The target was eL27, a protein of the large ribosomal subunit of Caenorhabditis elegans. The site on it combined short stretches of strand with neighbouring loops, a little helix and the end of the chain. The binder was a 119-residue nanobody (VHH).

Target sequence: MGKIMKPGKVVLVLRGKYAGRKAVVVKQQDEGVSDRTYPHAIIAGIDRYPLKVTKDMGKKKIEKRNKLKPFLKVVSYTHLLPTRYSVDVAFDKTNINKEALKAPSKKRKALVEVKSKFEERYKTGKNKWFFTKLRF

Starting nanobody: QVQLQESGGGLVQAGGSLRLSCAASERTVRPITMGWYRQAPGKEREFVATITSDMPDFYADSVKGRFTISRDNAKNTVYLQMNSLKPEDTAVYYCAALFSYRGKVRAYWGQGTQVTVSS

The predicted pose of the binder on its target:
């Protein structure tokens, strides 16, 4: 029953600054813990999406358009809408965890990893739906 | 301001069917994503089904094969067809939606509709 929020599951954010953004589950907590007594997850998402690239573009333009801005957040399951998609990206849990998100310098380091891994994935052309903002 | 209104809930015998509707008040915008959640007494709200404009519909394992989500874009309405209902499906069912309004995406929730499945 409760395994839908597995690591790598693509979710849509339903609340706050990042409403409508796509994210992946980094780590789920199906049962509450002392600091959050409800089901929640660490999610890694895309705040600013990369732009399309074509073979005809110059190398510098391609590099600029491949960049994205990530985010990291702890979100209740009730504010996440799971999708059919998954992204198979492994994150270092010693770098990306709830304690790191509380400390600004540790959070910046965690976001560097997220950005690097997402951009690497995008450049290979995989998971195209995840790297495209939600449209009508 | 967008409002969501659920309807179609009620009391039904196990094995029966119900069709829930969720209508958006703002007819000039279309939802990007709509979904259904449910909350049984004493439990956390849980995901049921989602439909988006650009991917296949997706379901919780507990409802696959029994529930079908669909949409009528002309009416800005989403439906949840619930077949082969079980007492475990008893819950308040909530509709949630993401709308694009003036370049910003916002999420909205309905007030819920009660579904009761008797054994």
């Amino acid at each position: 029953m409760g395994k839908i929020m597995k690591p790598g599951k693509v979710v849509l954010v339903l609340r706050g600054k990042y409403a409508g953004r796509k994210a992946v589950v980094v780590k789920q907590q199906d049962e509450g813990v002392s600091d959050r007594t409800y089901p929640h997850a660490i999610i890694a998402g895309i705040d600013r999406y990369p732009l399309k690239v074509t073979k005809d573009m110059g190398k510098k333009k391609i590099e600029k358009r491949n960049k994205l801005k990530p985010f990291l957040k702890v979100v209740s399951y009730t504010h996440l809408l799971p999708t059919r998609y998954s992204v198979d990206v492994a994150f270092d849990k010693t770098n990306i965890n709830k304690e790191a998100l509380k400390a600004p310098s540790k959070k910046r380091k965690a976001l560097v990893e997220v950005k690097s891994k997402f951009e690497e994935r995008y450049k290979t052309g995989k998971n195209k739906w995840f790297f495209t903002k939600l449209r009508f | 301001q967008v409002q969501l209104q659920e309807s179609g809930g009620g009391l039904v015998q196990a094995g029966g069917s119900l069709r829930l509707s969720c209508a958006a008040s703002e007819r000039t915008v279309r939802p990007i994503t709509m979904g259904w959640y449910r909350q049984a007494p004493g439990k956390e709200r849980e995901f049921v089904a989602t439909i988006t404009s650009d991917m296949p519909d997706f379901y919780a394992d507990s409802v696959k094969g029994r529930f079908t989500i669909s949409r009528d874009n002309a009416k800005n309405t989403v439906y949840l067809q619930m077949n082969s209902l079980k007492p475990e499906d008893t819950a308040v069912y909530y509709c949630a939606a993401l709308f694009s309004y003036r370049g910003k995406v916002r999420a909205y929730w309905g007030q819920g509709t009660q579904v009761t499945v008797s054994s």

Numbering runs sequentially along each chain and follows no antibody scheme. Every structure and outcome here came from computation, with nothing measured at the bench.

## Variant 1: One substitution per CDR

The model suggested that Ile32Met + Pro56Trp + Val105His hindered recognition of the target. The original side chains lay against target Leu134 and Phe136, Arg84, and Gly20, respectively. The variant could not be placed reliably, so the loss had no clear structural explanation, and the starting nanobody remained the working design.

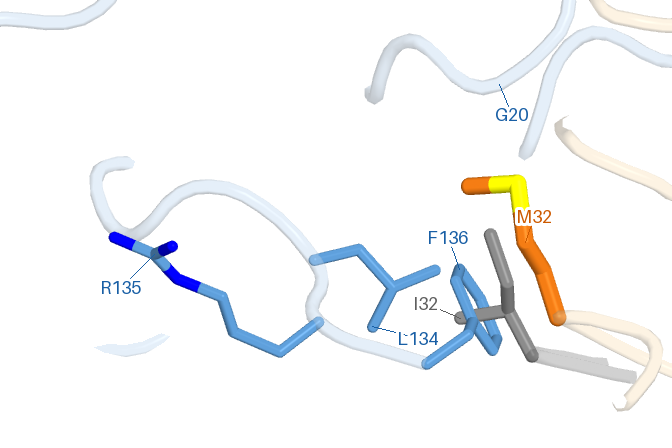
Ile32Met near target Leu134, Arg135 and Phe136, with the old side chain gray, the new one orange and target residues blue. In every panel, a dashed line is a polar contact in that particular model; the text follows the consensus of the predictions, so the two can differ.

## Variant 2: Positions 31, 54 and 98

Incorporating Pro31Leu + Asp54Trp + Leu98His reduced predicted affinity. Binder Asp54 had hydrogen-bonded to target Trp129, while binder Leu98 had rested on target Leu12, Leu14 and Gly20. A polar histidine may suit that greasy patch poorly, but no dependable pose emerged to test the idea.

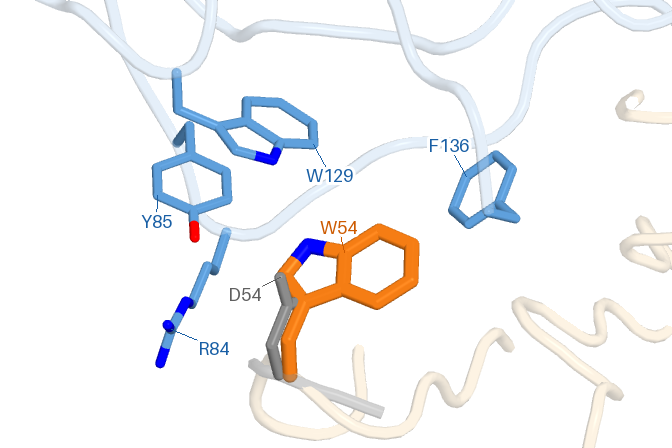
Asp54Trp with target Arg84, Tyr85, Trp129 and Phe136, the old binder overlaid on the new pose.

## Variant 3: An extra carbon in CDR3

What Val105Ile did to predicted binding was probably to weaken it. The valine had touched target Gly20, and with isoleucine the binding geometry became uncertain. The contacts did not explain why so conservative a change should matter.

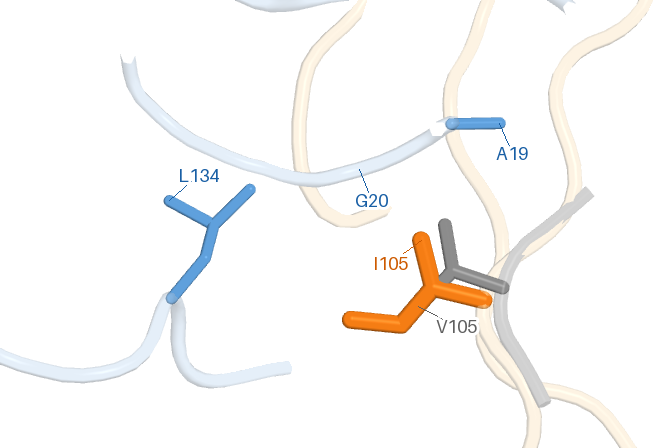
Val105Ile beside target Ala19, Gly20 and Leu134.

## Variant 4: An aromatic in CDR1

Ile32Trp greatly strengthened predicted binding to the target. Isoleucine had contacted target Leu134 and Phe136, whereas tryptophan settled on Phe136 alone. Binder Leu98 and Val105 now reached that ring too, although binder Thr33 left target Leu12. The gain may have come from CDR1 and CDR3 jointly covering the target's terminal phenylalanine. This became the working design.

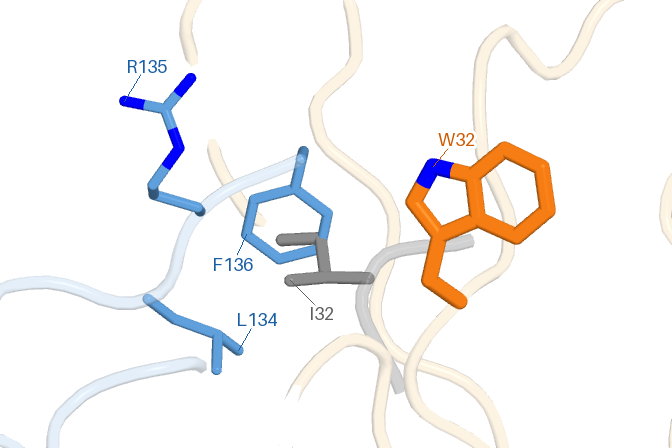
Ile32Trp next to target Leu134, Arg135 and Phe136.

## Variant 5: Larger side chains in CDR3

For Leu98Phe + Val105Leu + Ala107Tyr, the computed verdict was strongly destabilizing for binding. Binder Leu98 had spanned target Leu12, Leu14, Gly20, Leu134 and Phe136, with Val105 on target Ala19 and Phe136 and Ala107 on target Leu14. Enlarging all three may have overfilled a snug surface, though there was no trustworthy pose to inspect.

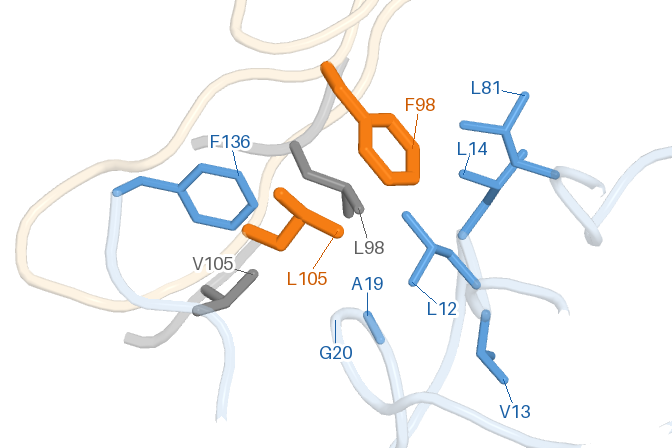
Leu98Phe and Val105Leu among target Leu12, Leu14, Ala19, Gly20 and Phe136.

## Variant 6: Positions 33, 55 and 99

The Thr33Ala + Met55Glu + Phe99Ile change was about neutral for predicted binding and was not kept. Methionine had lain against target Thr83, Tyr85 and Trp129, and glutamate hydrogen-bonded to the latter two. However, binder Asp54 lost its own bond to target Trp129, so one acid may simply have taken over from another. The alanine gave up threonine's contact with target Leu134, and binder position 99 stayed peripheral.

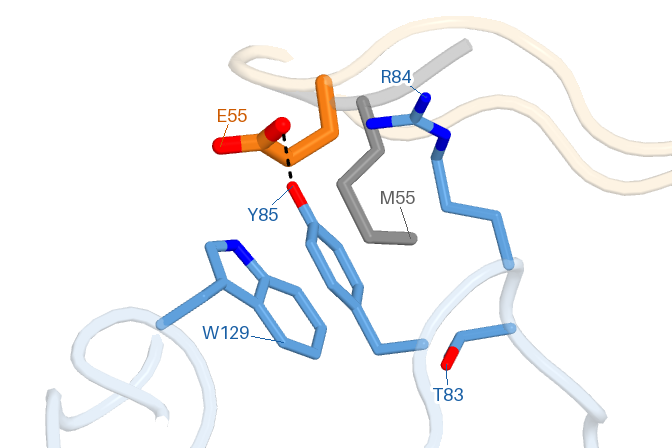
Met55Glu with target Thr83, Arg84, Tyr85 and Trp129.

## Variant 7: Position 33 alone

The model suggested that Thr33Ala by itself hindered recognition. Threonine had leaned on target Leu134, while the shorter alanine only grazed target Leu12 and Leu81. Binder Trp32 picked up contacts, but the framework's Tyr37 and Phe47 came off target Leu14 and Leu81, respectively, which may have outweighed that gain.

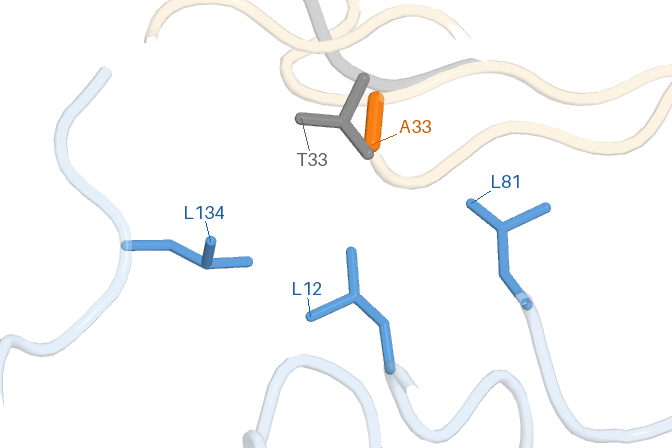
Thr33Ala near target Leu12, Leu81 and Leu134.

## Variant 8: Positions 33, 58 and 107

Incorporating Thr33Ala + Phe58Tyr + Ala107Gly boosted predicted affinity, and all three entered the working design. In CDR2, Tyr58 left target Ile4 but kept its ring against target Pro82, Thr83 and Arg84, adding a hydrogen bond to target Lys9 that phenylalanine's side chain cannot make. In CDR3, Gly107 exchanged side-chain packing on target Leu14 for a backbone-to-backbone hydrogen bond.

Since Thr33Ala had been unfavorable alone, the benefit likely came from one or both of its companions.

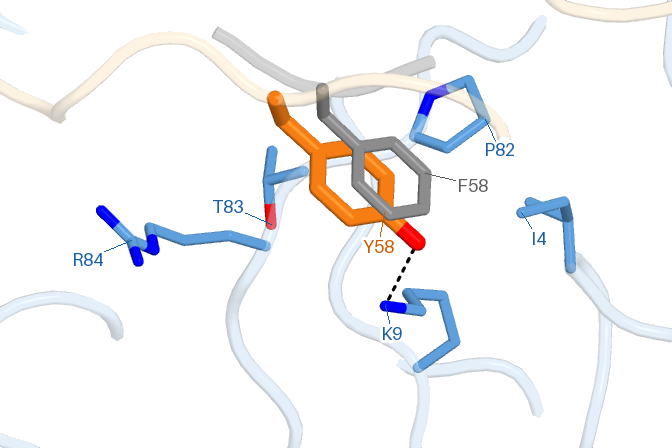
Phe58Tyr with target Ile4, Lys9, Pro82, Thr83 and Arg84.

## Variant 9: Positions 52, 56 and 98

What Thr52Lys + Pro56Gln + Leu98Ile did to modelled binding was weaken it sharply. Threonine had touched target Leu134, whereas lysine brought a positive charge close to target Arg84, a plausible source of repulsion. Binder Ile98 traded target Gly20 for Leu81, and binder Thr50 lost its hold on target Leu81 and Pro82. New hydrogen bonds from the glutamine to target Arg84 and Tyr85 did not rescue the combination.

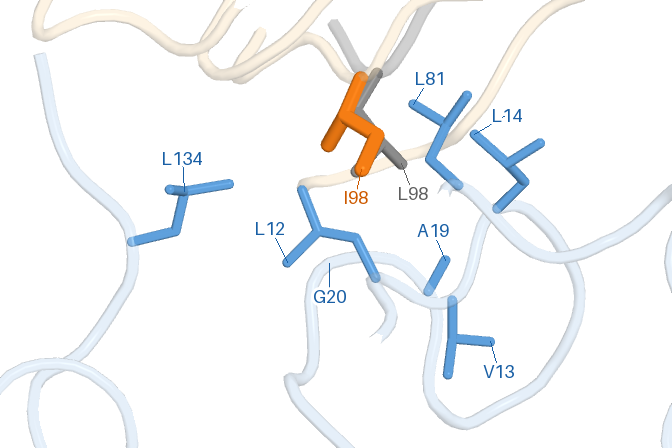
Leu98Ile among target Leu12, Leu14, Gly20 and Leu81.

## Variant 10: Isoleucine back at position 32

Trp32Ile slightly weakened predicted binding. Both side chains contacted target Leu134 and Phe136, but with isoleucine binder Arg30 left that ring as Ser100 and Val105 joined it, and binder Ser53 lost a bond to the backbone of target Arg135. Tryptophan's advantage was much smaller than in variant 4, suggesting that it depended on the surrounding sequence.

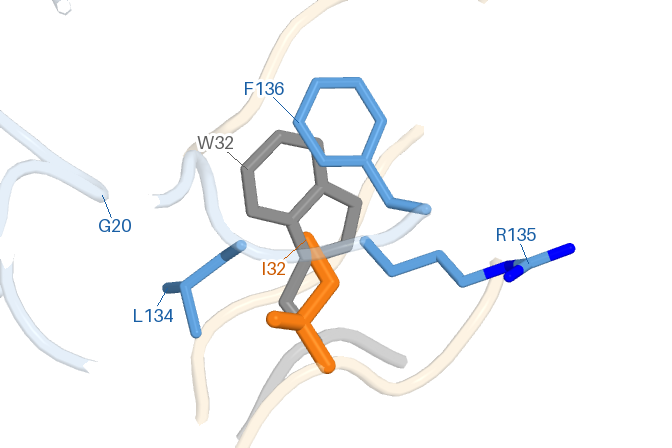
Trp32Ile beside target Leu134, Arg135 and Phe136.

## Variant 11: Positions 32, 52 and 99

For Trp32Gly + Thr52Val + Phe99Ile, the computed verdict was stabilizing for binding, making this the working design. Local contacts did not explain it: glycine surrendered the packing on target Leu134 and Phe136, valine loosened from target Leu134, and isoleucine scarcely reached the target.

Elsewhere, binder Asp57 settled onto target Thr83 and Arg84 and bonded to the latter's backbone, while binder Asp54 and Met55 ceased to make steady contact. CDR2 may have found a better seat, but no single substitution could be credited.

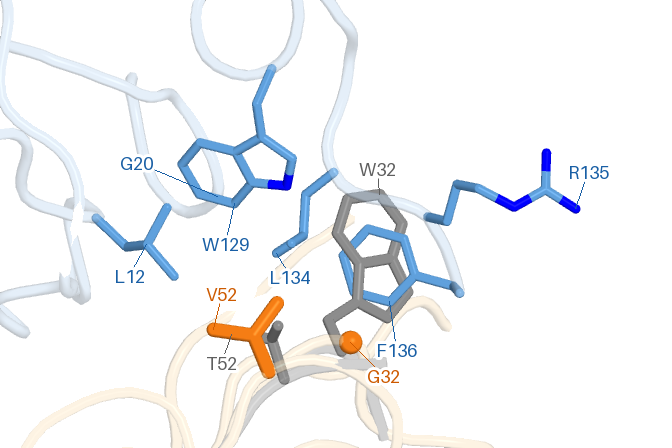
Trp32Gly and Thr52Val near target Trp129, Leu134, Arg135 and Phe136.

## Variant 12: Positions 53, 55 and 105

The Ser53Arg + Met55Glu + Val105Ile change was essentially neutral for predicted binding and was set aside. Two previously idle CDR2 positions engaged, arginine with target Arg135 and Phe136 and glutamate with target Tyr85 and Trp129. Isoleucine kept valine's contact with target Phe136. Meanwhile binder Tyr37 and Phe47 both left target Leu81, possibly cancelling the additions.

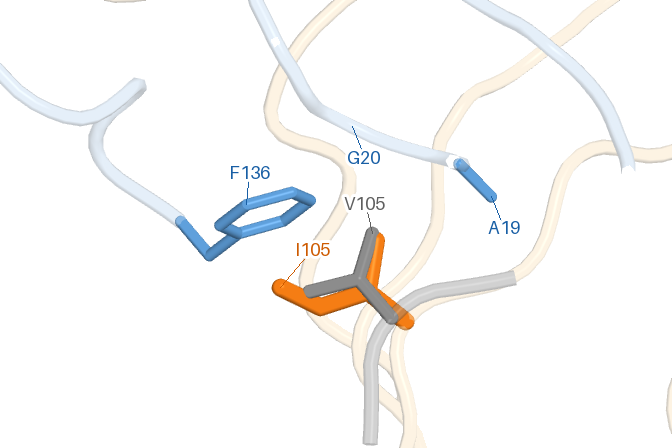
Val105Ile with target Ala19, Gly20 and Phe136.

## Variant 13: Positions 54, 55 and 104

The model suggested that Asp54Gly + Met55Glu + Lys104Arg did not appreciably affect recognition, so the working design stood. Binder positions 54 and 104 had no consistent target contact before or after. Glutamate again hydrogen-bonded to target Tyr85 and Trp129, while binder Phe47 and Thr50 came off target Leu81. Such bonds may do little more than replace those with water.

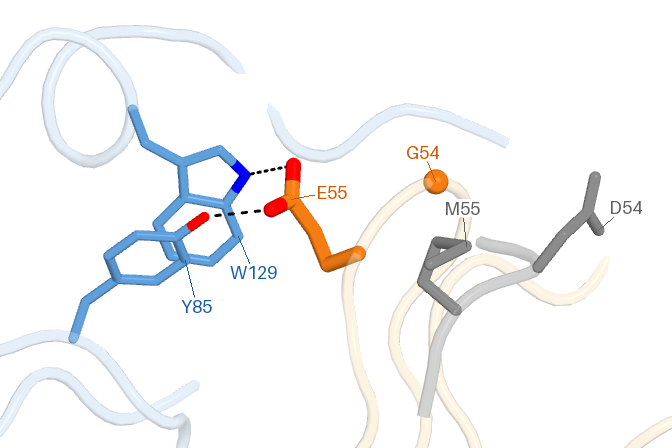
Met55Glu and Asp54Gly near target Tyr85 and Trp129.

## Variant 14: Positions 32, 57 and 58

Incorporating Gly32Met + Asp57Leu + Tyr58His greatly reduced predicted affinity. Methionine added packing on target Leu134 and Arg135, and histidine preserved tyrosine's contacts, including the bond to target Lys9. Leucine, however, only brushed target Arg84, losing aspartate's packing and hydrogen bond. That made Asp57Leu a reasonable suspect, although it was not tested alone.

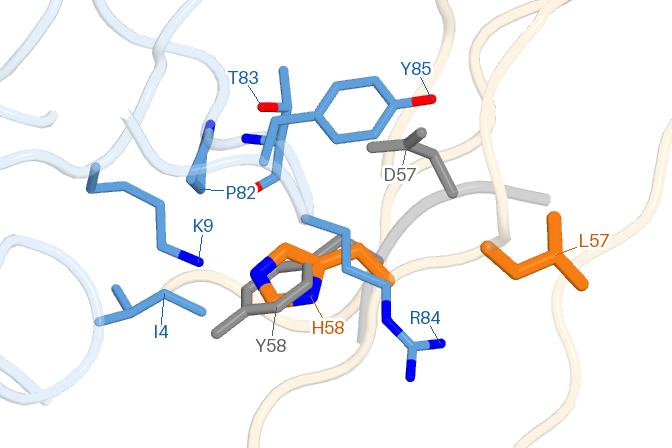
Tyr58His and Asp57Leu with target Lys9, Pro82, Thr83 and Arg84.

## Variant 15: Positions 35, 57 and 58

Gly35Tyr + Asp57Gln + Tyr58Gln weakened modelled binding. Where glycine had hardly met target Leu81, the new CDR1 tyrosine pressed on Leu81 and Pro82, and the nanobody shifted on the target. Binder Gln57 nearly let go of target Arg84, and Gln58 retained only that arginine among the old ring's partners. Either the added bulk or the altered CDR2 could have been responsible.

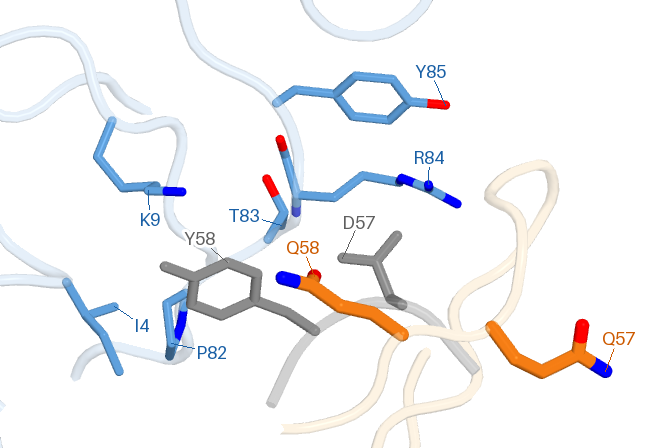
Tyr58Gln and Asp57Gln with target Ile4, Lys9, Thr83 and Arg84.

## Variant 16: Positions 31, 35 and 100

The computed verdict on Pro31Val + Gly35Leu + Ser100Met was roughly neutral for binding, and it was not carried forward. Binder positions 31 and 100 met target Phe136 much as before. Leucine made fuller contact with target Leu81 than glycine had, but binder Tyr37 lost both that partner and its bond to the backbone of target Leu80. The new packing apparently displaced existing packing.

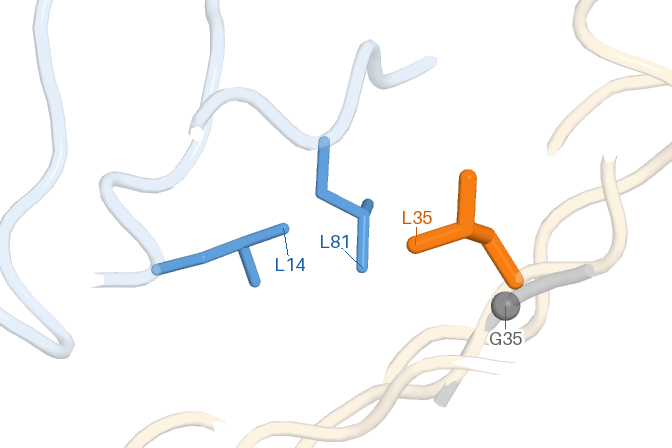
Gly35Leu beside target Leu14 and Leu81.

## Variant 17: Serine in CDR3

The Gly107Ser change was about neutral for predicted binding, and glycine was retained. Serine still hydrogen-bonded to the backbone of target Leu14 and also rested against that residue. Some contacts lapsed elsewhere, including binder Leu98 with target Leu134, but a small side chain seemed to be tolerated here.

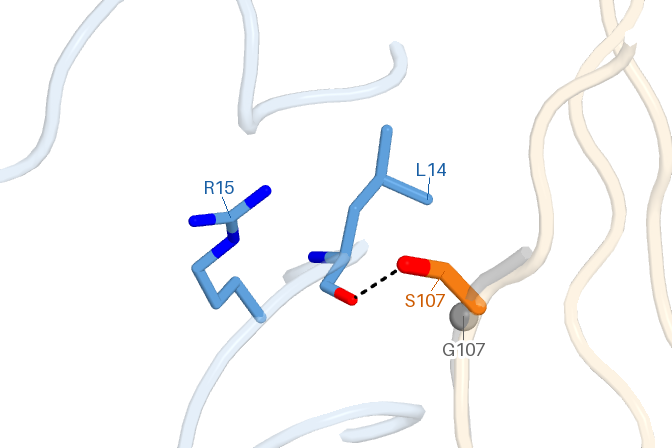
Gly107Ser next to target Leu14 and Arg15.

## Variant 18: Positions 32, 58 and 98

The model suggested that Gly32Tyr + Tyr58Gln + Leu98Trp severely hindered recognition. The new tyrosine covered target Leu134 and Phe136, and tryptophan kept leucine's partners while adding target Phe136 and a bond to the Val13 backbone. Yet glutamine lost target Pro82 and Arg84, binder Phe47 left target Met1 and Leu81, and binder Trp109 left target Leu14. The bulky rings may have held the framework away from the surface.

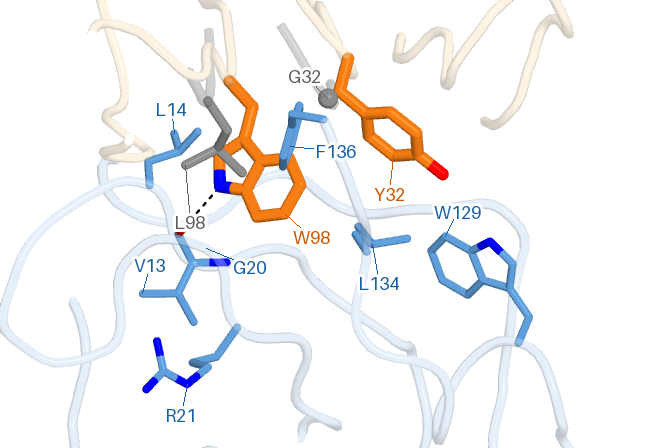
Leu98Trp and Gly32Tyr among target Val13, Leu14, Gly20, Leu134 and Phe136.

## The resulting design and what the target favored

The best design was variant 11, predicted to bind far better than the start and with a confidently modelled interface. It carried Ile32Gly + Thr33Ala + Thr52Val + Phe58Tyr + Phe99Ile + Ala107Gly.

Final nanobody: QVQLQESGGGLVQAGGSLRLSCAASERTVRPGAMGWYRQAPGKEREFVATIVSDMPDYYADSVKGRFTISRDNAKNTVYLQMNSLKPEDTAVYYCAALISYRGKVRGYWGQGTQVTVSS

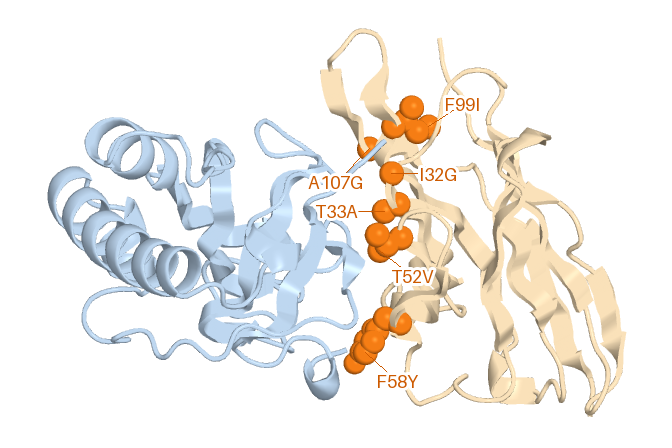
The whole final complex, with the target pale blue, the binder pale orange and side chains that differ from the start as orange spheres.

The predictions favored a close hydrophobic fit over target Leu12, Leu14 and Leu81, supplied by binder Leu98 and Thr50 and the framework aromatics Tyr37, Phe47 and Trp109. Every variant that replaced Leu98 fared worse, though always alongside other substitutions. At binder position 107, glycine or serine allowed a hydrogen bond to the backbone of target Leu14.

Along target Pro82 to Arg84, the favored binder pair was Asp57 and Tyr58: a short hydrogen-bonding side chain beside a ring that also bonded to target Lys9. Target Phe136 was covered by binder Arg30, Ser100 and Val105. Binder position 32 followed no simple size rule, since tryptophan beat isoleucine but the best combination had glycine.

The predictions argued against positive charge at binder position 52 near target Arg84, against enlarging several CDR3 side chains together, and against giving up the Asp57 and Tyr58 pair. Extra contacts from binder positions 35, 53 or 55 brought no net gain in variants where the framework lost packing on the target's leucines.